Nanobody swaps against the RNase H domain of Rv2228c

An arginine on a strand, near the face of a helix, marks this site on the RNase H type-1 domain of Mycobacterium tuberculosis bifunctional protein Rv2228c. All structures and binding effects here are computed, not measured.

Target: MKVVIEADGGSRGNPGPAGYGAVVWTADHSTVLAESKQAIGRATNNVAEYRGLIAGLDDAVKLGATEAAVLMDSKLVVEQMSGRWKVKHPDLLKLYVQAQALASQFRRINYEWVPRARNTYADRLANDAMDAAAQSAAA

Starting nanobody: QWQLVESGGGLVQAGGSLRLSCTASGFSISNNNMGWYRQTAGNEREWVAFITVDGTAAYADSVKGRFTISRDNAKNTVYLQMNSLKPEDTAVYYCATIRFRGSTQESYWGQGTPVTVSS

The two are predicted to dock like this:
């Protein structure tokens, strides 16, 4: 089974109250099969992006997907996961390894950068999670 | 043809040690990230250890401090040194790698080597 995974993450303040969103679609990008969102406490945008990717990959593995196309509006994550950029930051290296460990369970996987306007579902989930995190931090 | 063959599994008592080997053919491990995974009956495969091309290693929390991944590029072999083994480490252990084909990544797996840790 092939799926499309959209993921996004961010923080209010970078670092700040952070969250992620992920959604798994059918291969034709028409039907939602799974979605996740979560507040993750205080984190950077890049950490939140990776956590969203990990959640999306995990959801797709649990659905039994064997192939995936991953769409994200983070150039850094797309390039690092595609093997074109090295991961040097210690905070990201652990997350990168976790993401690659999950990605290895797919027979085929690819990563594409998309503009934010083409990642609106995952962006909404991430914003919902970030807003929940910001409210908890302010209380 | 990219192939991975695991060896070194067997029966060991709790507290004991085993060293698993994964020998690659059809490619050089010096250019590839390598990983170890394990699977118990009725469960999904779980990640155990991972080593990057540049030698950075990472481990699942359940094995940190007990397991060590290493590579020998001259022998085209990756190792998993497993110390202080526990019954919950009982599983079939798999070696895996990712091949980059342009914009696509493809995964390759060995057939697995069974490890049994008796109490």
């Amino acid at each position: 089974m092939k799926v499309v995974i959209e993921a996004d993450g961010g923080s209010r303040g970078n670092p700040g109250p952070a969250g992620y969103g992920a959604v798994v679609w059918t291969a034709d990008h028409s039907t939602v099969l799974a979605e996740s969102k979560q507040a993750i406490g205080r984190a950077t945008n890049n950490v939140a992006e990776y956590r969203g990717l990990i959640a999306g990959l995990d959801d797709a593995v649990k659905l039994g997907a064997t192939e995936a196309a991953v769409l994200m509006d983070s150039k850094l994550v797309v390039e690092q996961m595609s093997g074109r950029w090295k991961v040097k930051h210690p905070d990201l290296l652990k997350l990168y390894v976790q993401a690659q460990a999950l990605a290895s369970q797919f027979r085929r996987i690819n990563y594409e950068w998309v503009p934010r306007a083409r990642n609106t579902y995952a962006d909404r989930l991430a914003n919902d999670a970030m807003d929940a995190a910001a409210q908890s931090a302010a209380a | 043809q990219w192939q991975l063959v695991e060896s070194g599994g067997g029966l060991v008592q709790a507290g004991g040690s085993l060293r698993l080997s994964c020998t690659a053919s059809g490619f050089s491990i010096s250019n590839n990230n390598m990983g170890w995974y394990r699977q118990t009956a009725g469960n999904e495969r779980e990640w155990v250890a991972f080593i990057t091309v540049d030698g950075t290693a990472a481990y699942a929390d359940s094995v940190k401090g007990r397991f060590t991944i290493s590579r020998d590029n001259a022998k085209n072999t990756v190792y998993l040194q497993m110390n202080s083994l526990k019954p919950e480490d009982t599983a079939v252990y798999y070696c895996a790698t990712i091949r980059f084909r342009g914009s696509t990544q493809e995964s390759y797996w060995g057939q697995g080597t069974p490890v049994t840790v008796s109490s």

Numbering is sequential along each chain, not by an antibody scheme. The binder's framework and CDR2 cover the helix, while CDR3 pairs with the strand. Each candidate modifies the template, the best design so far. Swapped residues are always the binder's, and the residues they touch are the target's.

Candidate 1. Q: What comes of isoleucine in place of Thr104, which touches target Arg108, and tryptophan in place of Gln105, backbone-paired with Ile109? A: Predicted binding is weaker. The tryptophan adds target Met81, Ser82 and Tyr111, but binder Phe100 loses its packing and Ser107 a hydrogen bond, perhaps outweighing that gain.

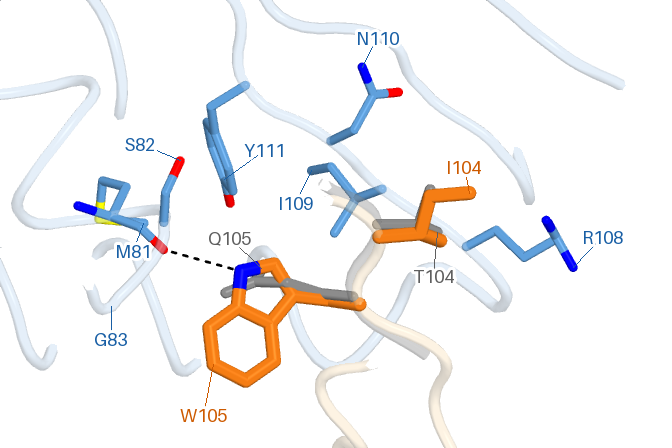
Ile104 and Trp105 (orange) replace the old side chains (gray) near target Arg108, Ile109 and Tyr111 (blue). The close-ups each come from a single predicted structure, whose polar contacts are dashed; some don't hold up in repeat predictions, and the text doesn't count them.

Candidate 2. Q: What about aspartate in place of Thr56, against target Leu93, and alanine in place of Gln105, against Ile109? A: The ranking holds level. Alanine keeps the backbone pairing, and a salt bridge from binder Asp54 to target Lys88 may offset lost packing.

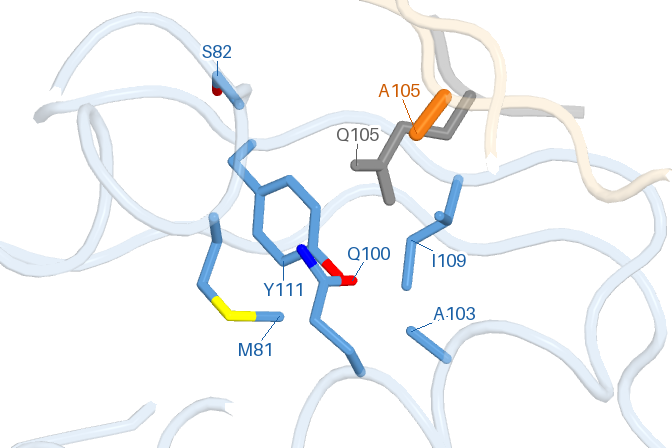
The Ala105 swap near target Ile109 and Tyr111.

Candidate 3. Q: How do leucine in place of Phe100, against target Ser82 and Gly83, and aspartate in place of Glu106, salt-bridged to Arg108, fare? A: They rank worse. The bridge survives, but the smaller side chains lose packing against Gly83 and Arg108, a plausible cost.

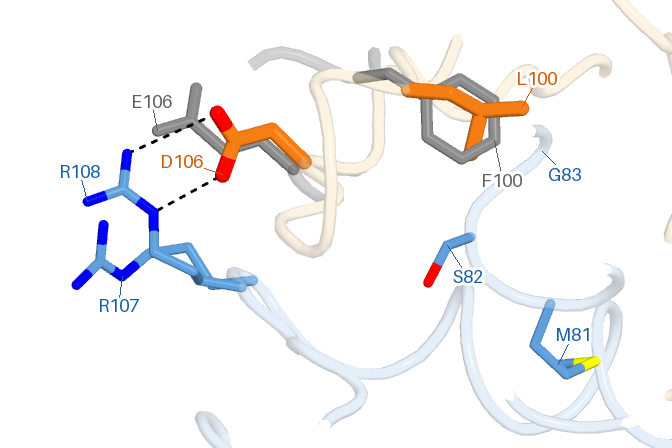
The Leu100 and Asp106 swaps near target Ser82 and Arg108.

Candidate 4. Q: What follows from methionine in place of Asn33, alanine of Thr104, leucine of Gln105 and tyrosine of Ser107, which contact target Tyr96, Arg108, Ile109 and Ser104 respectively? A: They are predicted to diminish binding. Tyrosine reaches target Gln100 but abandons serine's hydrogen bonds to the target backbone, and binder Glu106 loses its salt bridge. Either loss could matter.

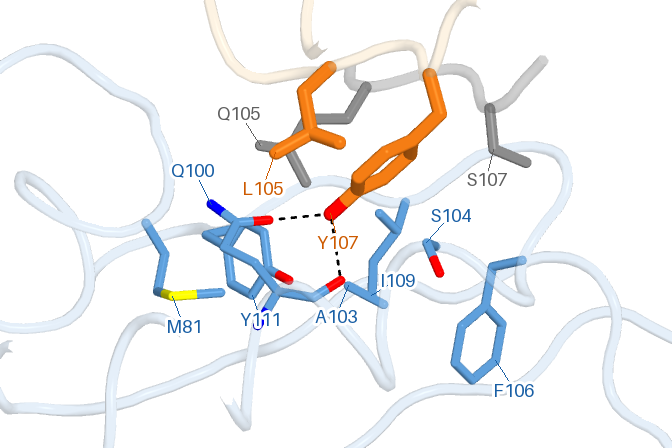
The Leu105 and Tyr107 swaps near target Gln100 and Ile109.

Candidate 5. Q: What about tyrosine in place of both Ile98 and Thr104, threonine of Ser103 and glutamine of Ser107, along the target's stretch from Ser104 to Tyr111? A: This probably ranks worse. The tyrosines add target Gln100 and Asn110, but CDR2 loses contacts with Leu93 and Val97, suggesting that the bulk shifts the binder.

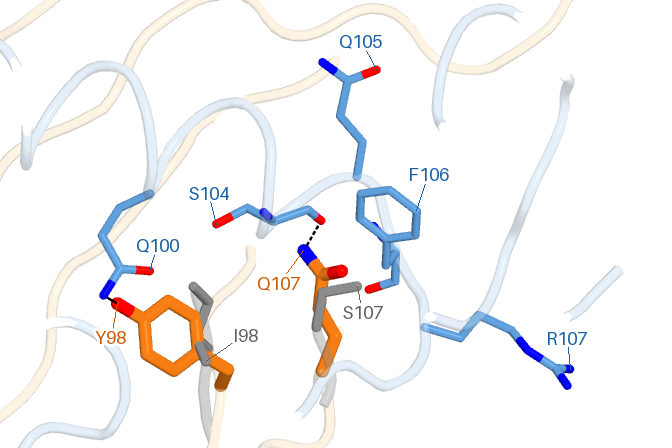
The Gln107 and Tyr98 swaps near target Gln100 and Ser104.

Candidate 6. Q: What happens with lysine in place of Thr56, Phe100 and Gln105, and aspartate in place of Ser107, which touch target Leu93, Ser82, Ile109 and Ser104 respectively? A: Predicted binding is far weaker, and no reliable pose emerges. Burying so many charges is likely costly.

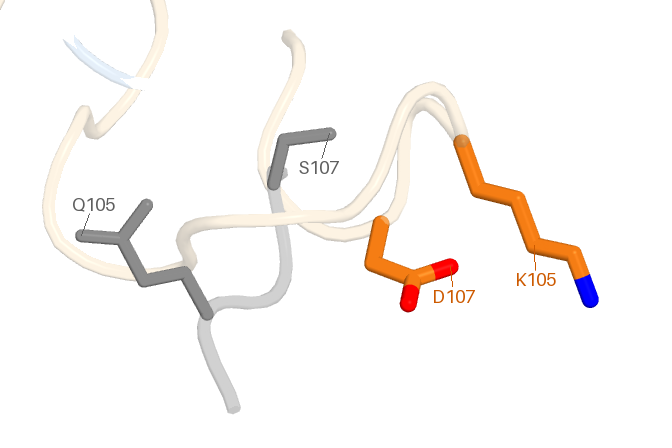
The Lys105 and Asp107 swaps, with the old binder overlaid on the new pose and no target residue near enough to draw.

Candidate 7. Q: And asparagine in place of Phe50, against target Val97 and Gln100, with tyrosine in place of Thr104, asparagine of Gln105 and glutamine of Ser107 along the strand? A: This ranks far worse. Its placement is uncertain, perhaps because helix and strand contacts are disturbed together.

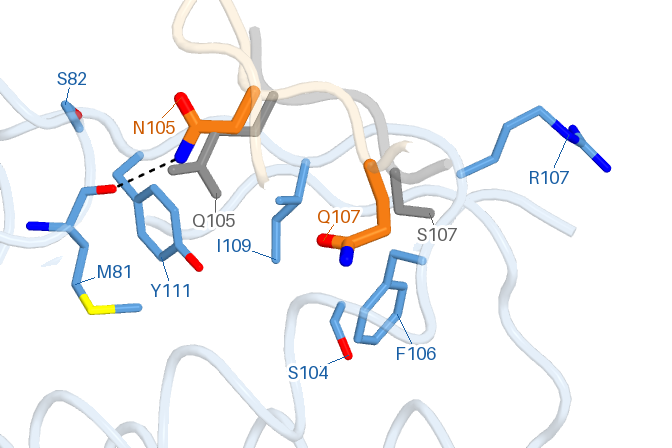
The Asn105 and Gln107 swaps near target Ser104 and Ile109.

Candidate 8. Q: Suppose isoleucine in place of Thr104 and tryptophan in place of Gln105 return to the strand, with valine in place of Thr52, which lacks steady contact, and threonine in place of Ile98, against target Ser104? A: Predicted binding is far stronger, and this becomes the template. Valine meets target Tyr96 and Val97, while threonine keeps Ser104. Tryptophan again lies against Ser82, Ile109 and Tyr111 and hydrogen-bonds to Met81's backbone. Only positions 52 and 98 differ from candidate 1, so added hydrophobic contact, reduced bulk or both may let helix and strand fit together.

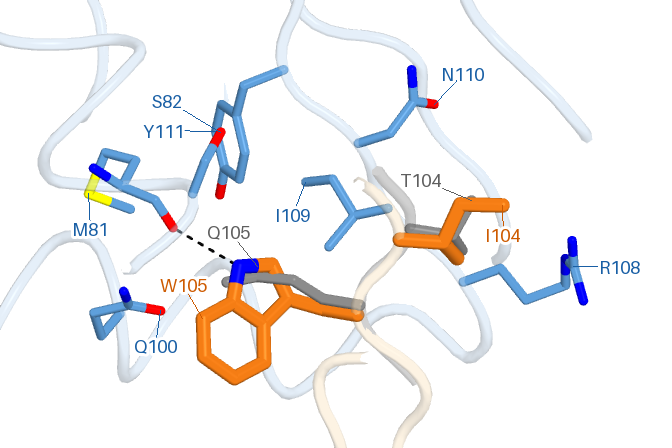
The Trp105 and Ile104 swaps near target Met81, Arg108 and Tyr111.

Candidate 9. Q: What of arginine in place of the noncontacting Ser30, alanine of Thr56, against target Leu93 and Val97, and threonine of Ala57, whose backbone bonds to Lys94? A: The candidate ranks better and is carried forward. Binder Trp47 gains target Leu102, but the swapped positions lose contacts, leaving the cause unclear.

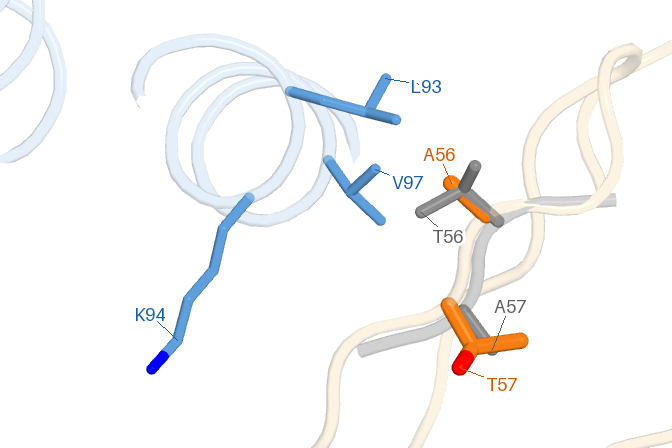
The Ala56 and Thr57 swaps near target Leu93, Lys94 and Val97.

Candidate 10. Q: How about valine in place of Ile29, off the interface, and leucine in place of Phe100, now only grazing target Ser82? A: The pair is predicted to boost binding and joins the template. Contacts are essentially unchanged and do not explain why.

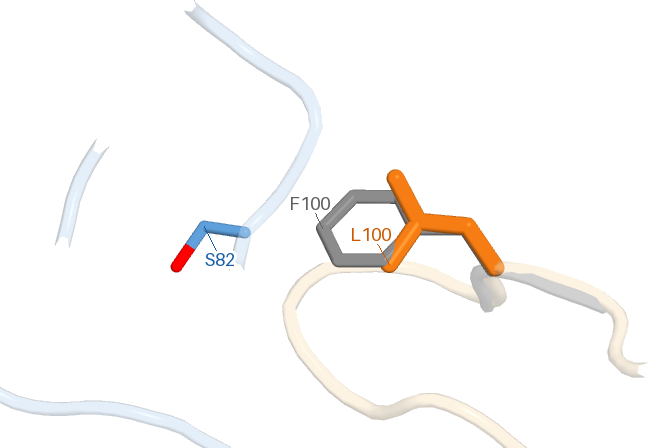
The Leu100 swap near target Ser82.

Candidate 11. Q: What follows from threonine in place of Ser28 and serine of Arg30, both noncontacting, with threonine in place of Ala56 and alanine of Thr57, beside target Leu93 and Val97? A: Predicted binding is about the same. Contacts with Val97 and Lys94 return, apparently to little effect.

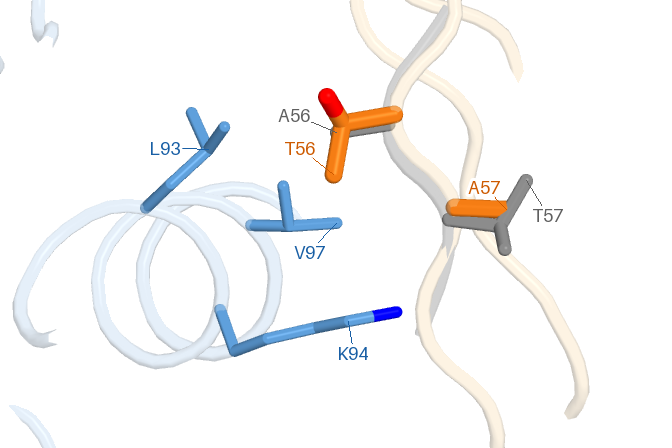
The Thr56 and Ala57 swaps near target Leu93, Lys94 and Val97.

Candidate 12. Q: What about histidine in place of Asn33, grazing target Gln100, leucine of Thr98, against Ser104, and glutamine of Trp105, against Ser82, Ile109 and Tyr111? A: It ranks far worse. Histidine adds hydrogen bonds, and glutamine keeps the one to target Met81 but loses Ser82 and Tyr111. Polar contacts seemingly cannot replace the ring's packing, though leucine's bulk may also hurt.

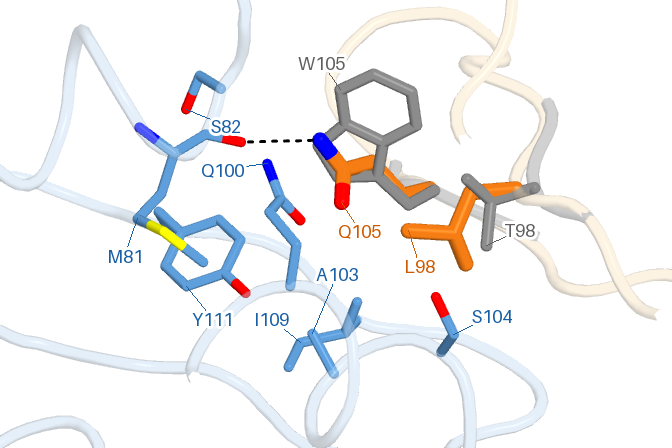
The Gln105 and Leu98 swaps near target Met81, Ser104 and Tyr111.

Candidate 13. Q: And alanine in place of Thr57, grazing target Val97, glycine of Ile104, against Arg108, and serine of Trp105, against Tyr111 and its neighbours? A: Predicted binding is much weaker. Both CDR3 positions lose their packing, which new backbone hydrogen bonds nearby apparently cannot make up for.

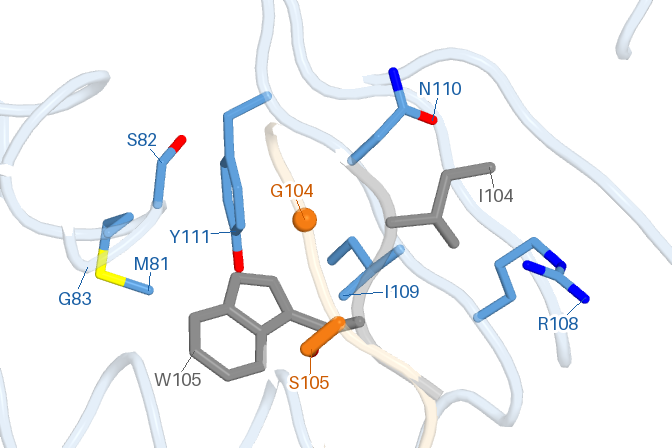
The Ser105 and Gly104 swaps near target Arg108, Ile109 and Tyr111.

Candidate 14. Q: What comes of threonine in place of Ala56 and Ser103, beside target Leu93 and Ile109 respectively, and serine in place of Thr98, against Ser104? A: This ranks slightly worse. Serine trades packing for a hydrogen bond to Ser104, hinting that Thr98's methyl group is useful.

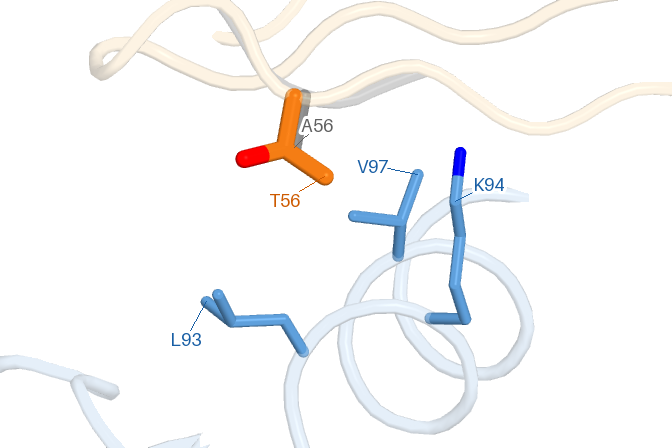
The Thr56 swap near target Leu93 and Val97.

Candidate 15. Q: How do proline in place of Val53 and serine in place of Asp54, neither in steady contact, fare? A: The ranking hardly moves, probably because both positions stay off the interface.

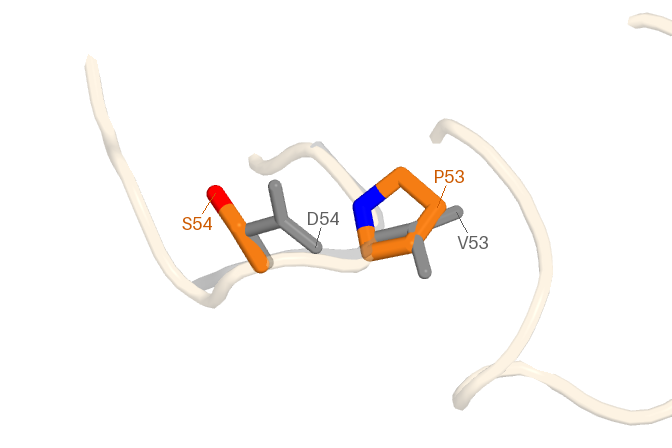
The Ser54 and Pro53 swaps, with no target residue near enough to draw.

Candidate 16. Q: What of asparagine in place of Ala58, against target Val97, isoleucine of Thr98, against Ser104, and tyrosine of Trp105, against Ser82, Ile109 and Tyr111? A: They are predicted to diminish binding greatly. Tyrosine keeps tryptophan's partners and asparagine adds target Lys94, yet contacts with target Leu93, Leu102 and Gln105 are lost. A shifted fit on the helix is plausible, though no single swap can be blamed.

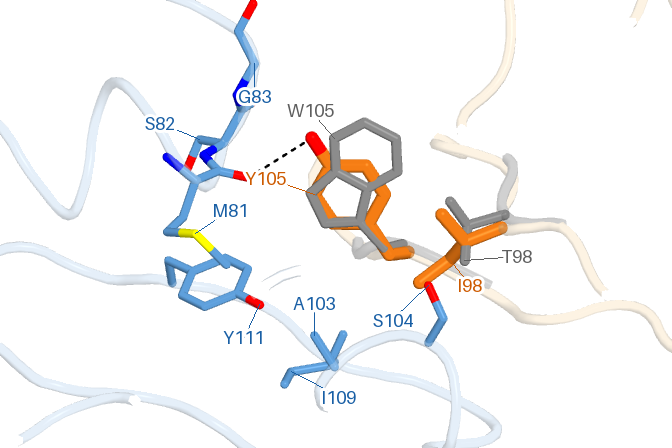
The Tyr105 and Ile98 swaps near target Ser82, Ser104 and Tyr111.

Candidate 17. Q: What happens with threonine in place of both Ala56, against target Leu93, and Ile104, against Arg108? A: Predicted binding is little changed. Binder Thr56 moves to Lys94 and Val97, and Thr104 still meets Arg108, so either branched residue seems adequate there.

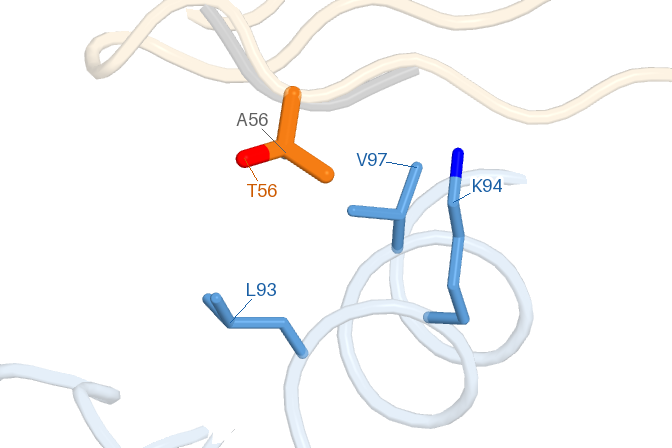
The Thr56 swap near target Lys94 and Val97.

Candidate 18. Q: And isoleucine in place of the noncontacting Val29, threonine of Ile104, against target Arg108, and alanine of Trp105, against Ser82, Ile109 and Tyr111? A: The candidate ranks far worse. Alanine retains only the backbone pairing with Ile109. Since candidate 17 tolerates Thr104, the missing ring is the likeliest cause.

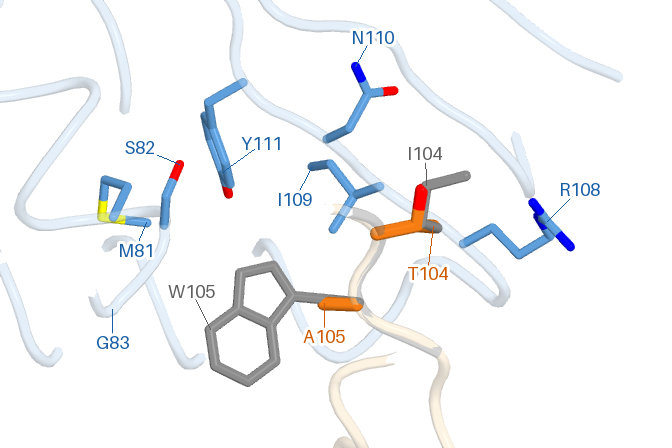
The Ala105 and Thr104 swaps near target Arg108, Ile109 and Tyr111.

Candidate 19. Q: What about threonine in place of Ser28 and aspartate of Asn31, both noncontacting, with threonine in place of Ala56 and Ser103, beside target Leu93 and Ile109? A: It ranks about the same. Binder Thr56 adds target Val97 and binder Tyr37 settles against Ala101, apparently minor gains.

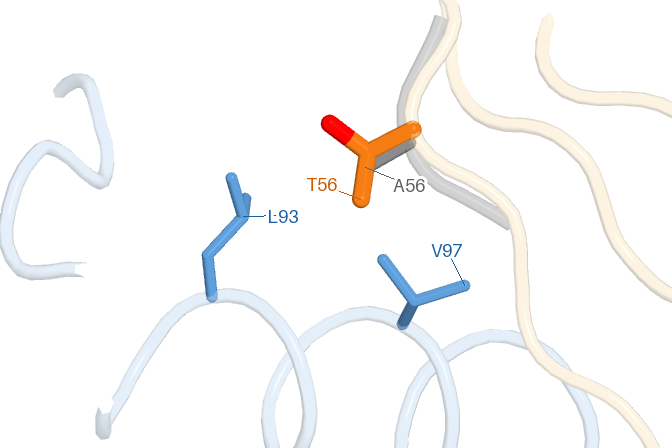
The Thr56 swap near target Leu93 and Val97.

Candidate 10 is the best overall, with a confidently modelled interface and far stronger predicted binding than the start. It carries Val29, Arg30, Val52, Ala56, Thr57, Thr98, Leu100, Ile104 and Trp105.

Final nanobody: QWQLVESGGGLVQAGGSLRLSCTASGFSVRNNNMGWYRQTAGNEREWVAFIVVDGATAYADSVKGRFTISRDNAKNTVYLQMNSLKPEDTAVYYCATTRLRGSIWESYWGQGTPVTVSS

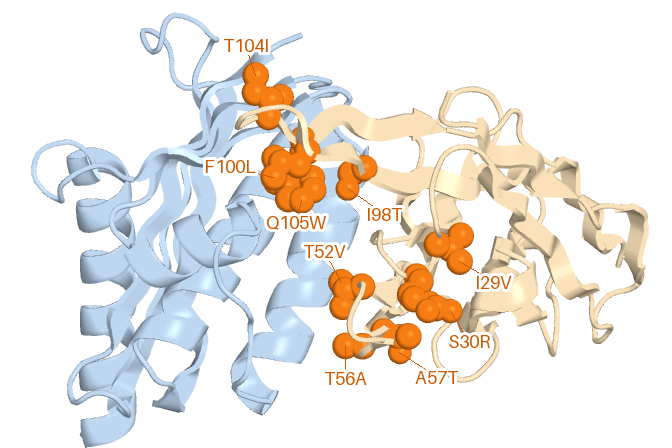
The final complex, with the target pale blue, the binder pale orange and side chains that differ from the start as orange spheres.

Along the target's strand, the predictions favor tryptophan at binder position 105, reaching target Met81, Ser82, Ile109 and Tyr111. Its benefit appears only in designs that also have valine at 52 and a small residue, preferably threonine, at 98. Beside it, they favor isoleucine or threonine at 104, Glu106 for the salt bridge to target Arg108, and a compact Ser107 for hydrogen bonds to the target backbone.

On the helix, they favor aromatic and hydrophobic cover from binder Tyr37, Trp47, Phe50, Val52 and Trp109, while positions 56 and 57 accept alanine or threonine. The things to avoid, each seen only alongside other swaps, are replacing Trp105, adding bulk at 98 or 107, making position 50 polar and crowding charges into the packed interface.